Design review of a nanobody against a Bacteroidota protein

The target is a Fibrobacter succinogenes major paralogous domain-containing protein from Bacteroidota.

Target sequence, possibly one domain of the protein: MKNKSNLLISALFIVTSVYSFTFGQEAGSLTDPRDGRVYKTVKIDDQVWMAENLAFKTESGCSVYEDVKDYQKTHGYLYTWEAATKACPDGWRLPSMQDWWYLSNFLGGDEQSGGKLKQTGTTSWESPNTGATNSSGFTALASGRGGDKALEHLGKTAFFWTNVDDDDATSWCGALYHDRADLALYPVQKLNGFSVRCIKNSAGNEKVFDFW

Starting nanobody, numbered sequentially along the chain: QVQLVESGGGLVQTGGSLRLSCAASGRITRSFLMGWFRQAPGKEREFVSSIFLIDGATFYANSVKGRFTISRDNAKNTVYLQMNSLKAEDTAVYYCAAKNMYSGPGSPSSSEIYWGQGTQVTVSS

All structures and outcomes described here are computed rather than measured, and real binding may differ.

1. In the I54V and Y102F variant, the predicted interaction with the target is greatly strengthened. In CDR3, Y102 lies against target W172, Y186 and P187, whereas F102 settles among target M97, W101 and L185, a nonpolar patch that plausibly suits a ring without a hydroxyl. In CDR2, the shorter V54 keeps target W172 and trades V164 and D166 for M97, while binder D55 gains a hydrogen bond to target Q98. Neither substitution can be credited alone, and both pass into the current lead.

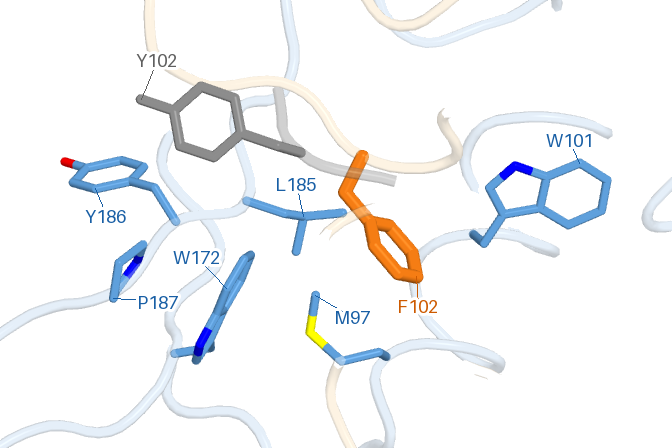
Y102F, with the old side chain in gray, the new one in orange, and target M97, W101, W172, L185, Y186 and P187 in blue. These views use one predicted model apiece and draw its polar contacts as dashes; the text follows the consensus of the predictions, so the two can differ.

2. L33T with P105D is predicted to make the nanobody a much looser binder than the current lead. In CDR1, L33 covers target F211 and W212, but threonine reaches only W212. In CDR3, P105 rests on target A184 and Y186, while aspartate only grazes Y186. Binder S103 also loses its backbone hydrogen bond with target L185, so the rigid proline may help hold the loop in shape.

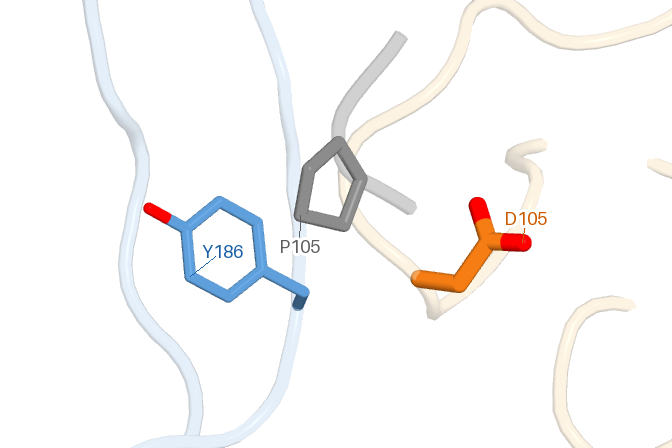
P105D beside target Y186, with the old binder laid onto the new pose.

3. Swapping in F52N and I113L is expected to leave a far weaker binder. In the current lead, F52 of CDR2 sits against target Q98 and F211, and I113 of CDR3 against target W212. The variant cannot be placed reliably on the target, so its contacts are unknown. Replacing an aromatic ring with a small polar amide is a plausible cost, though I113L may contribute.

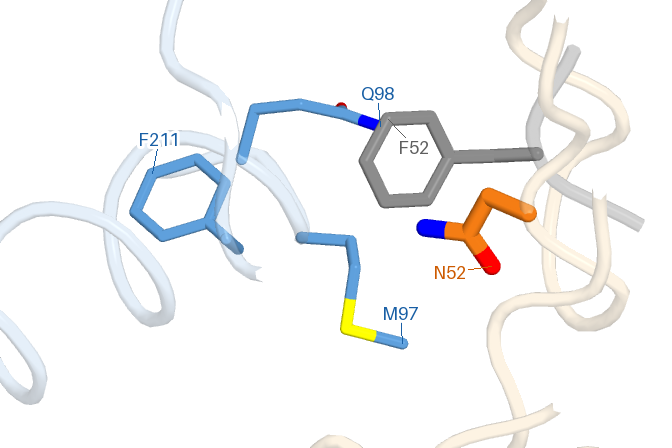
F52N with target M97, Q98 and F211.

4. Introduce M101V and S109A, both in CDR3, and the prediction is a steep decline in binding. Binder M101 spans target W101 and F211, but the shorter valine reaches only W101. Alanine lacks the hydroxyl of S109 and loses the hydrogen bond to target D110, merely brushing D110 and E111. The lost reach between the aromatic rings may matter, but the pair does not separate the causes.

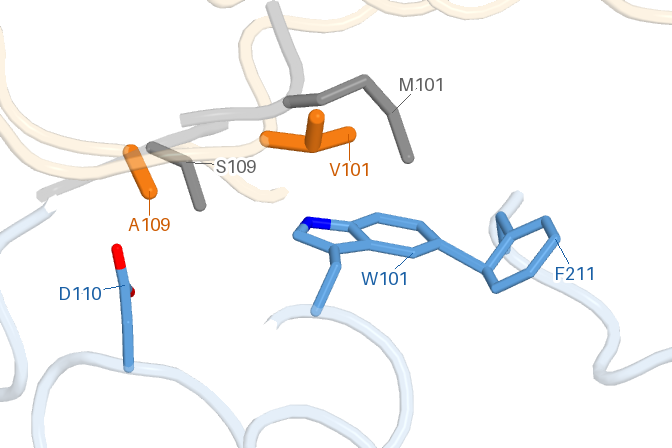
M101V and S109A with target W101, D110 and F211.

5. In the D55L and P108N variant, the modelled interaction is greatly weakened. Leucine replaces the CDR2 hydrogen bond to target Q98 with packing against target M97, Q98 and V164, and binder F52 and F59 both lose contact with target Q98. In CDR3, position 108 stays marginal, moving from target E111 toward R180 and D182. The target glutamine's amide may be better served by a polar partner.

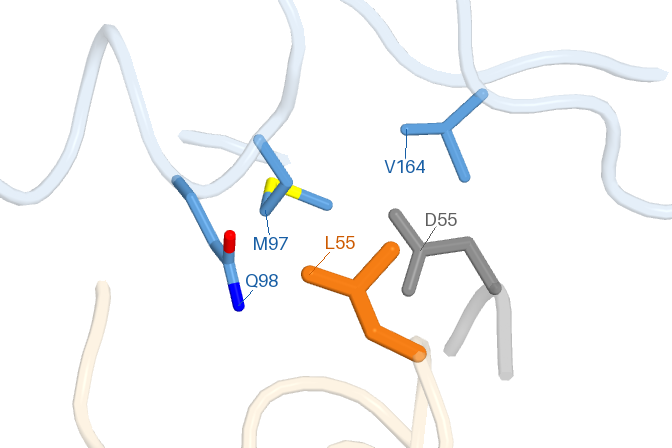
D55L with target M97, Q98 and V164.

6. R30K, S50Y, A57D and F102V together make a much looser binder than the current lead, according to the prediction. Valine gives up the F102 contacts with target M97, W101 and L185 and meets target W172 instead. In CDR2, Y50 leaves target W212 for F209 and F211, and D57 hydrogen bonds to target Q98 as binder D55 stops doing so. In CDR1, K30 keeps the salt bridge to target D166. Vacating the nonpolar patch is one of several possible causes.

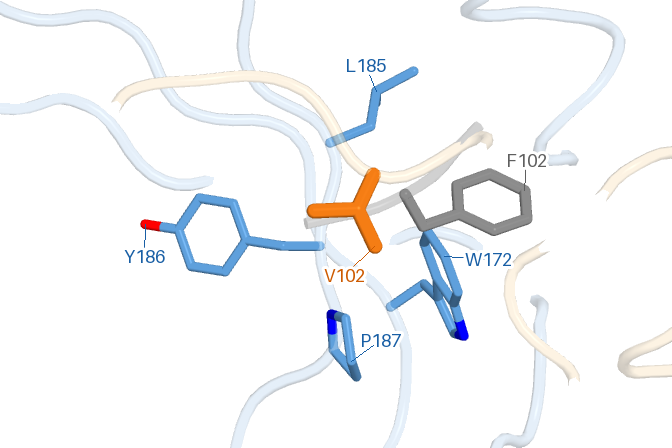
F102V with target W172, L185, Y186 and P187, the old binder laid onto the new pose.

7. Swapping in F102Y and G104S is predicted to leave a weaker binder. The restored tyrosine leaves target M97, W101 and L185 and returns to target W172, Y186 and P187, while binder F52 shifts from target Q98 and F211 to M97 and W101. CDR3 position 104 only skims the target as either glycine or serine. This fits a preference for phenylalanine at 102, without isolating it.

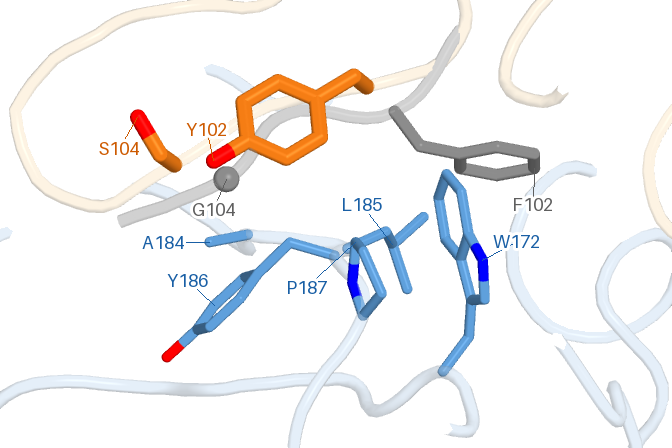
F102Y and G104S with target W172, A184, L185, Y186 and P187, the old binder laid onto the new pose.

8. Introduce V54W and A97Y and computed binding drops sharply. W54 meets the same target residues as valine, M97 and W172. At the base of CDR3, A97 fits against target W212, but tyrosine hardly reaches that ring, and binder L33 and S50 lose it too. A bulky residue at 97 probably crowds the space that the target's terminal tryptophan occupies.

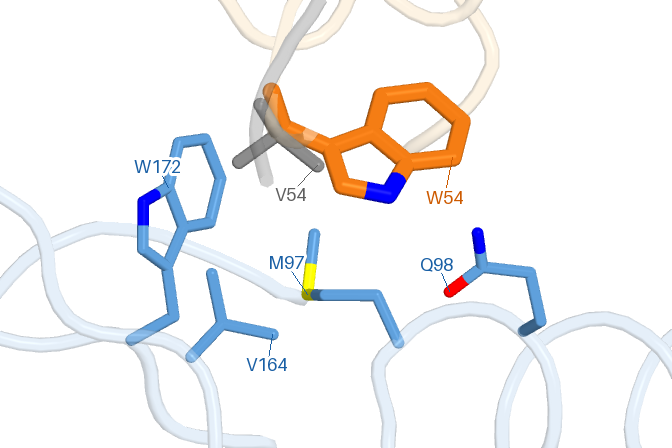
V54W with target M97, Q98, V164 and W172.

9. In the D55Y and G106N variant, the predicted interaction is much weaker. Tyrosine still hydrogen bonds to target Q98 and adds packing against target M97, Q98 and V164, but binder F59 loses target Q98. In CDR3, N106 gives up glycine's faint contact with target R180. The contacts do not readily explain so large a drop, although bulk at 55 may disturb its neighbours.

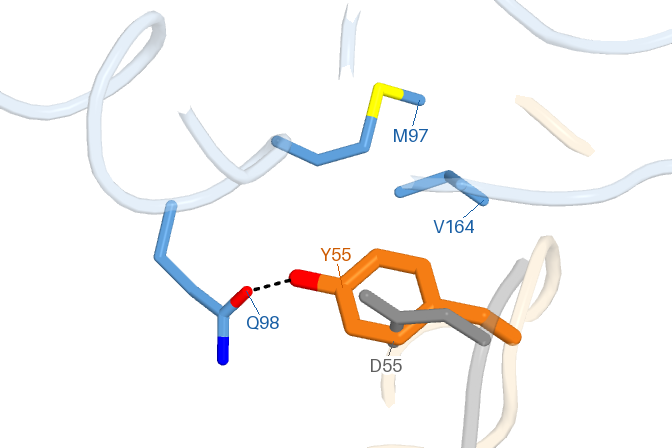
D55Y with target M97, Q98 and V164.

10. D55I with S109A is expected to make the nanobody a far looser binder than the current lead. Isoleucine leans on target V164 and cannot make the hydrogen bond to target Q98, which again loses contact with binder F52 and F59. A109 exchanges a hydrogen bond to target D110 for packing against D110 and E111. The resemblance to D55L suggests that an aliphatic residue at 55 unsettles CDR2.

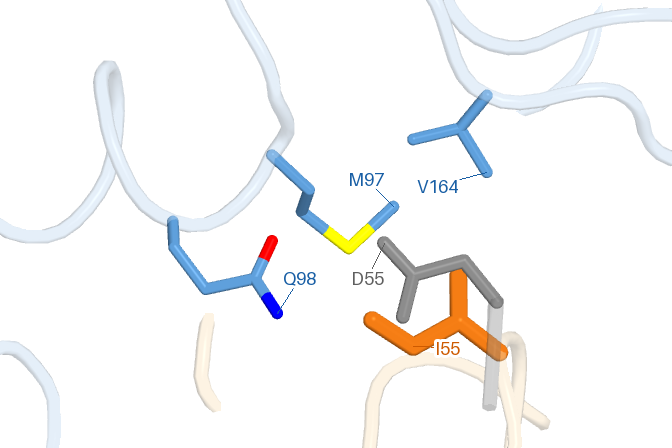
D55I with target M97, Q98 and V164.

11. Swapping in R30K, D55S, A57L and G106S leaves a weaker binder in the model. K30 holds the salt bridge to target D166 and adds target W172. S55 preserves the hydrogen bond to target Q98, and L57 presses on that glutamine more fully than alanine does, while binder F59 loses it. S106, like glycine, only grazes target R180. With so much retained, the cause is unclear.

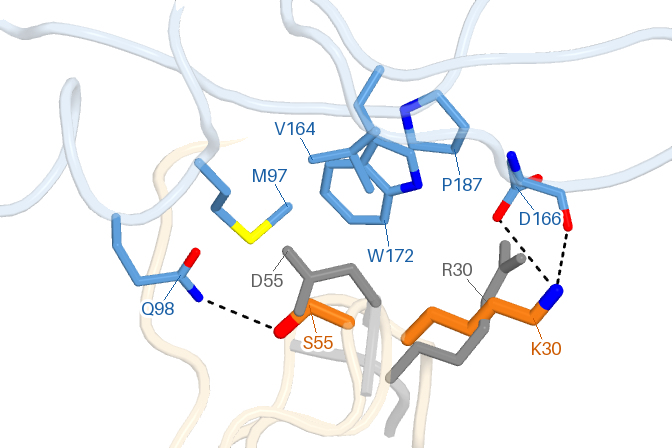
R30K and D55S with target M97, Q98, V164, D166, W172 and P187.

12. Introduce T29S, R30K, N100K and M101I and the result is an improvement in predicted binding. K30 keeps arginine's salt bridge to target D166, adds a hydrogen bond to its backbone and lies against target W172. I101 spans target W101 and F211, as methionine does and valine does not. Positions 29 in CDR1 and 100 in CDR3 make no stable target contact before or after. The visible gains are at K30, but R30K also appears in losing variants, so credit is uncertain. All four substitutions join the current lead.

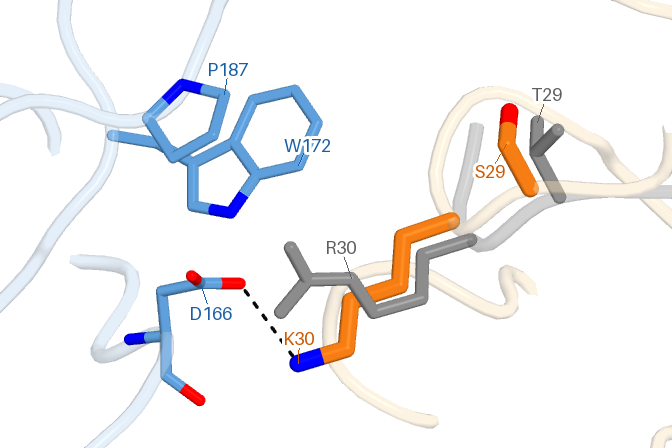
R30K and T29S with target D166, W172 and P187.

13. In the G104T and S109A variant, the computed interaction is strengthened. T104, like glycine, stays at the fringe near target L185, and A109 gives up serine's hydrogen bonds to target D110. Binder S103 gains a backbone hydrogen bond to target D110 while losing its bond to the backbone of target L183. CDR3 may be settling differently, though the contacts do not clearly explain the gain. Both substitutions are carried forward, and S109A is evidently acceptable in this setting despite its earlier appearances.

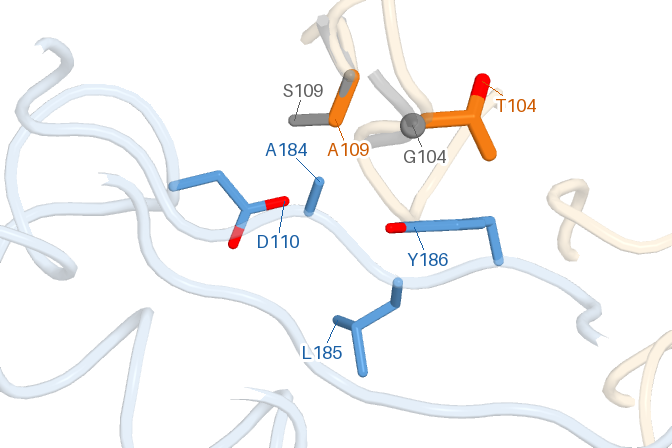
G104T and S109A with target D110, A184, L185 and Y186.

14. F52Y with S103N is predicted to make a much looser binder than the current lead. Y52 keeps target Q98 but trades F211 for W101, and binder I101 also loses target F211. N103 retains the backbone bonds to target D110 and L185, swapping serine's side-chain bond to D110 for bonds to target D182 and the L183 backbone. The new polar contacts may not compensate for uncovering target F211.

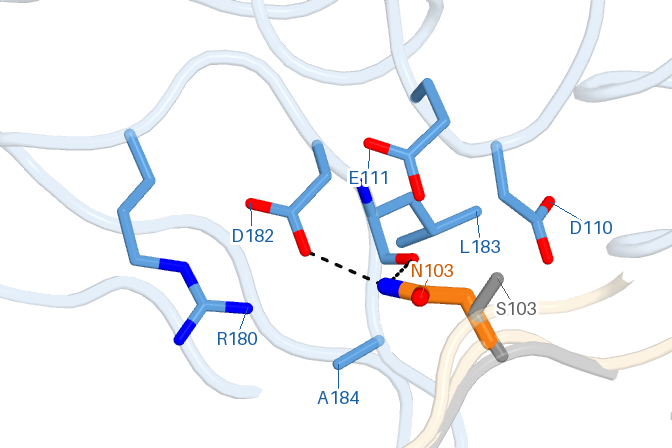
S103N with target D110, E111, R180, D182, L183 and A184.

15. Swapping in I101M, F102Y, G106D and A109P, all in CDR3, is expected to leave a far weaker binder. M101 keeps target W101 and F211, and this time Y102 stays on target M97, W101 and L185. Position 106 remains out of steady contact, and P109 sits more closely against target D110 as binder S103 loses its side-chain bond there. These small changes explain little, though a hydroxyl in a nonpolar patch or a proline constraining the loop could be costly.

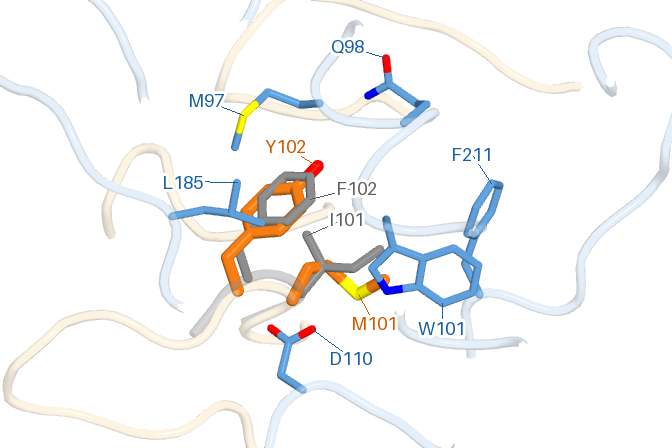
F102Y and I101M with target M97, Q98, W101, D110, L185 and F211.

16. Introduce F59Y, A97T, F102M and P108V and modelled binding declines steeply. In CDR2, F59 touches target Q98, V208 and F211, whereas tyrosine retains only F211. M102 keeps target M97 and L185 but exchanges W101 for W172. T97 still meets target W212, and V108 gains closer contact with target E111. New hydrogen bonds form from binder S50 to target W212 and from the binder I101 backbone to target W101, but the lost aromatic packing may outweigh them.

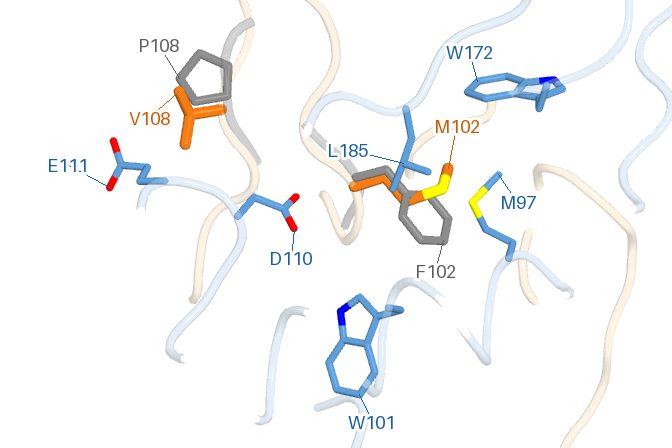
F102M and P108V with target M97, W101, D110, E111, W172 and L185.

17. In the K99I and A109K variant, the predicted interaction is greatly weakened. In CDR3, K99 lies along target W212 and hydrogen bonds to the backbone of target F211, while isoleucine preserves only the packing. K109 gains a salt bridge to target D110, and binder F59 loses target Q98. Lysine probably suits position 99 because it combines a nonpolar stem with a hydrogen-bonding tip.

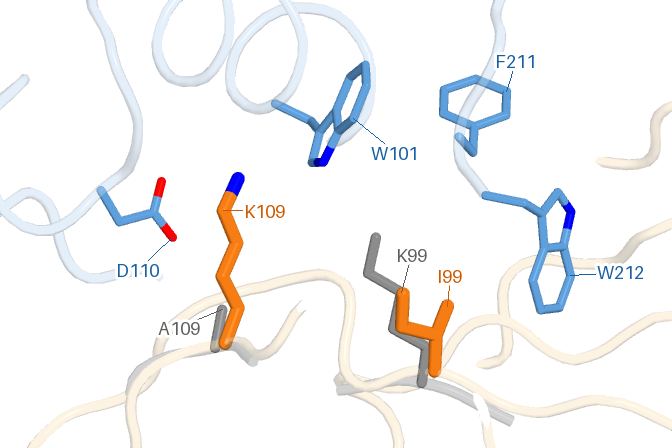
K99I and A109K with target W101, D110, F211 and W212.

18. L33W, I101L, T104V and P105L are predicted to make a far looser binder than the current lead. W33 still contacts target F211 and W212, but binder S50 loses target W212. L101 keeps target W101 and loses F211, as valine does, which suggests that shape matters as well as hydrophobicity. V104 stays peripheral and L105 remains on target Y186, while binder S103 loses its packing against target D110.

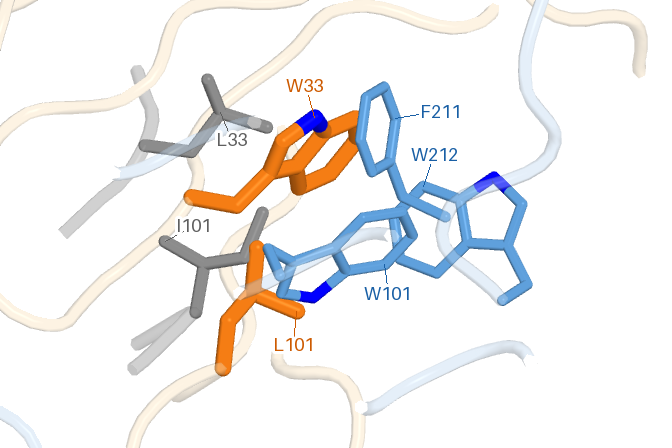
I101L and L33W with target W101, F211 and W212.

The best design overall is variant 13, which carries T29S, R30K, I54V, N100K, M101I, Y102F, G104T and S109A. It is predicted to bind far better than the starting nanobody, and its interface is modelled with confidence.

Final sequence: QVQLVESGGGLVQTGGSLRLSCAASGRISKSFLMGWFRQAPGKEREFVSSIFLVDGATFYANSVKGRFTISRDNAKNTVYLQMNSLKAEDTAVYYCAAKKIFSTPGSPASSEIYWGQGTQVTVSS

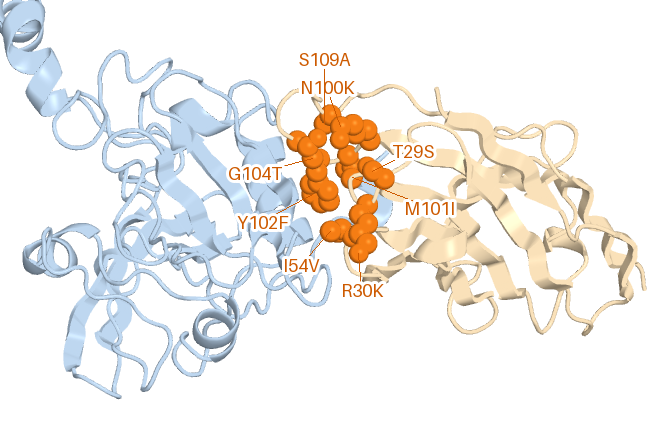
The final complex, with the target in pale blue, the binder in pale orange and the side chains that differ from the start as orange spheres.

The predictions favor a binder that encloses target F211 and W212 in a close-fitting, mostly nonpolar surface. Binder L33, F37, F47, S50, A97, K99 and I113 surround the tryptophan, while binder L33, F52, F59 and I101 cover the phenylalanine. Position 101 does best with a side chain that spans target W101 and F211, as isoleucine and methionine do. Phenylalanine is favored at 102, against target M97, W101 and L185, along with a compact valine at 54 and proline at 105.

The favored polar contacts are binder K30 with target D166, binder D55 with target Q98, binder K99 with the target F211 backbone, and binder S103 with target D110 and L185.

The predictions argue against bulk at binder positions 33, 50 and 97, against replacing D55 or K99, and against tyrosine or nonaromatic residues at 52, 59 and 102. Every variant combines substitutions, so each of these preferences is an inference. Across the variants, an added hydrogen bond or salt bridge seldom appears to repay the loss of established packing.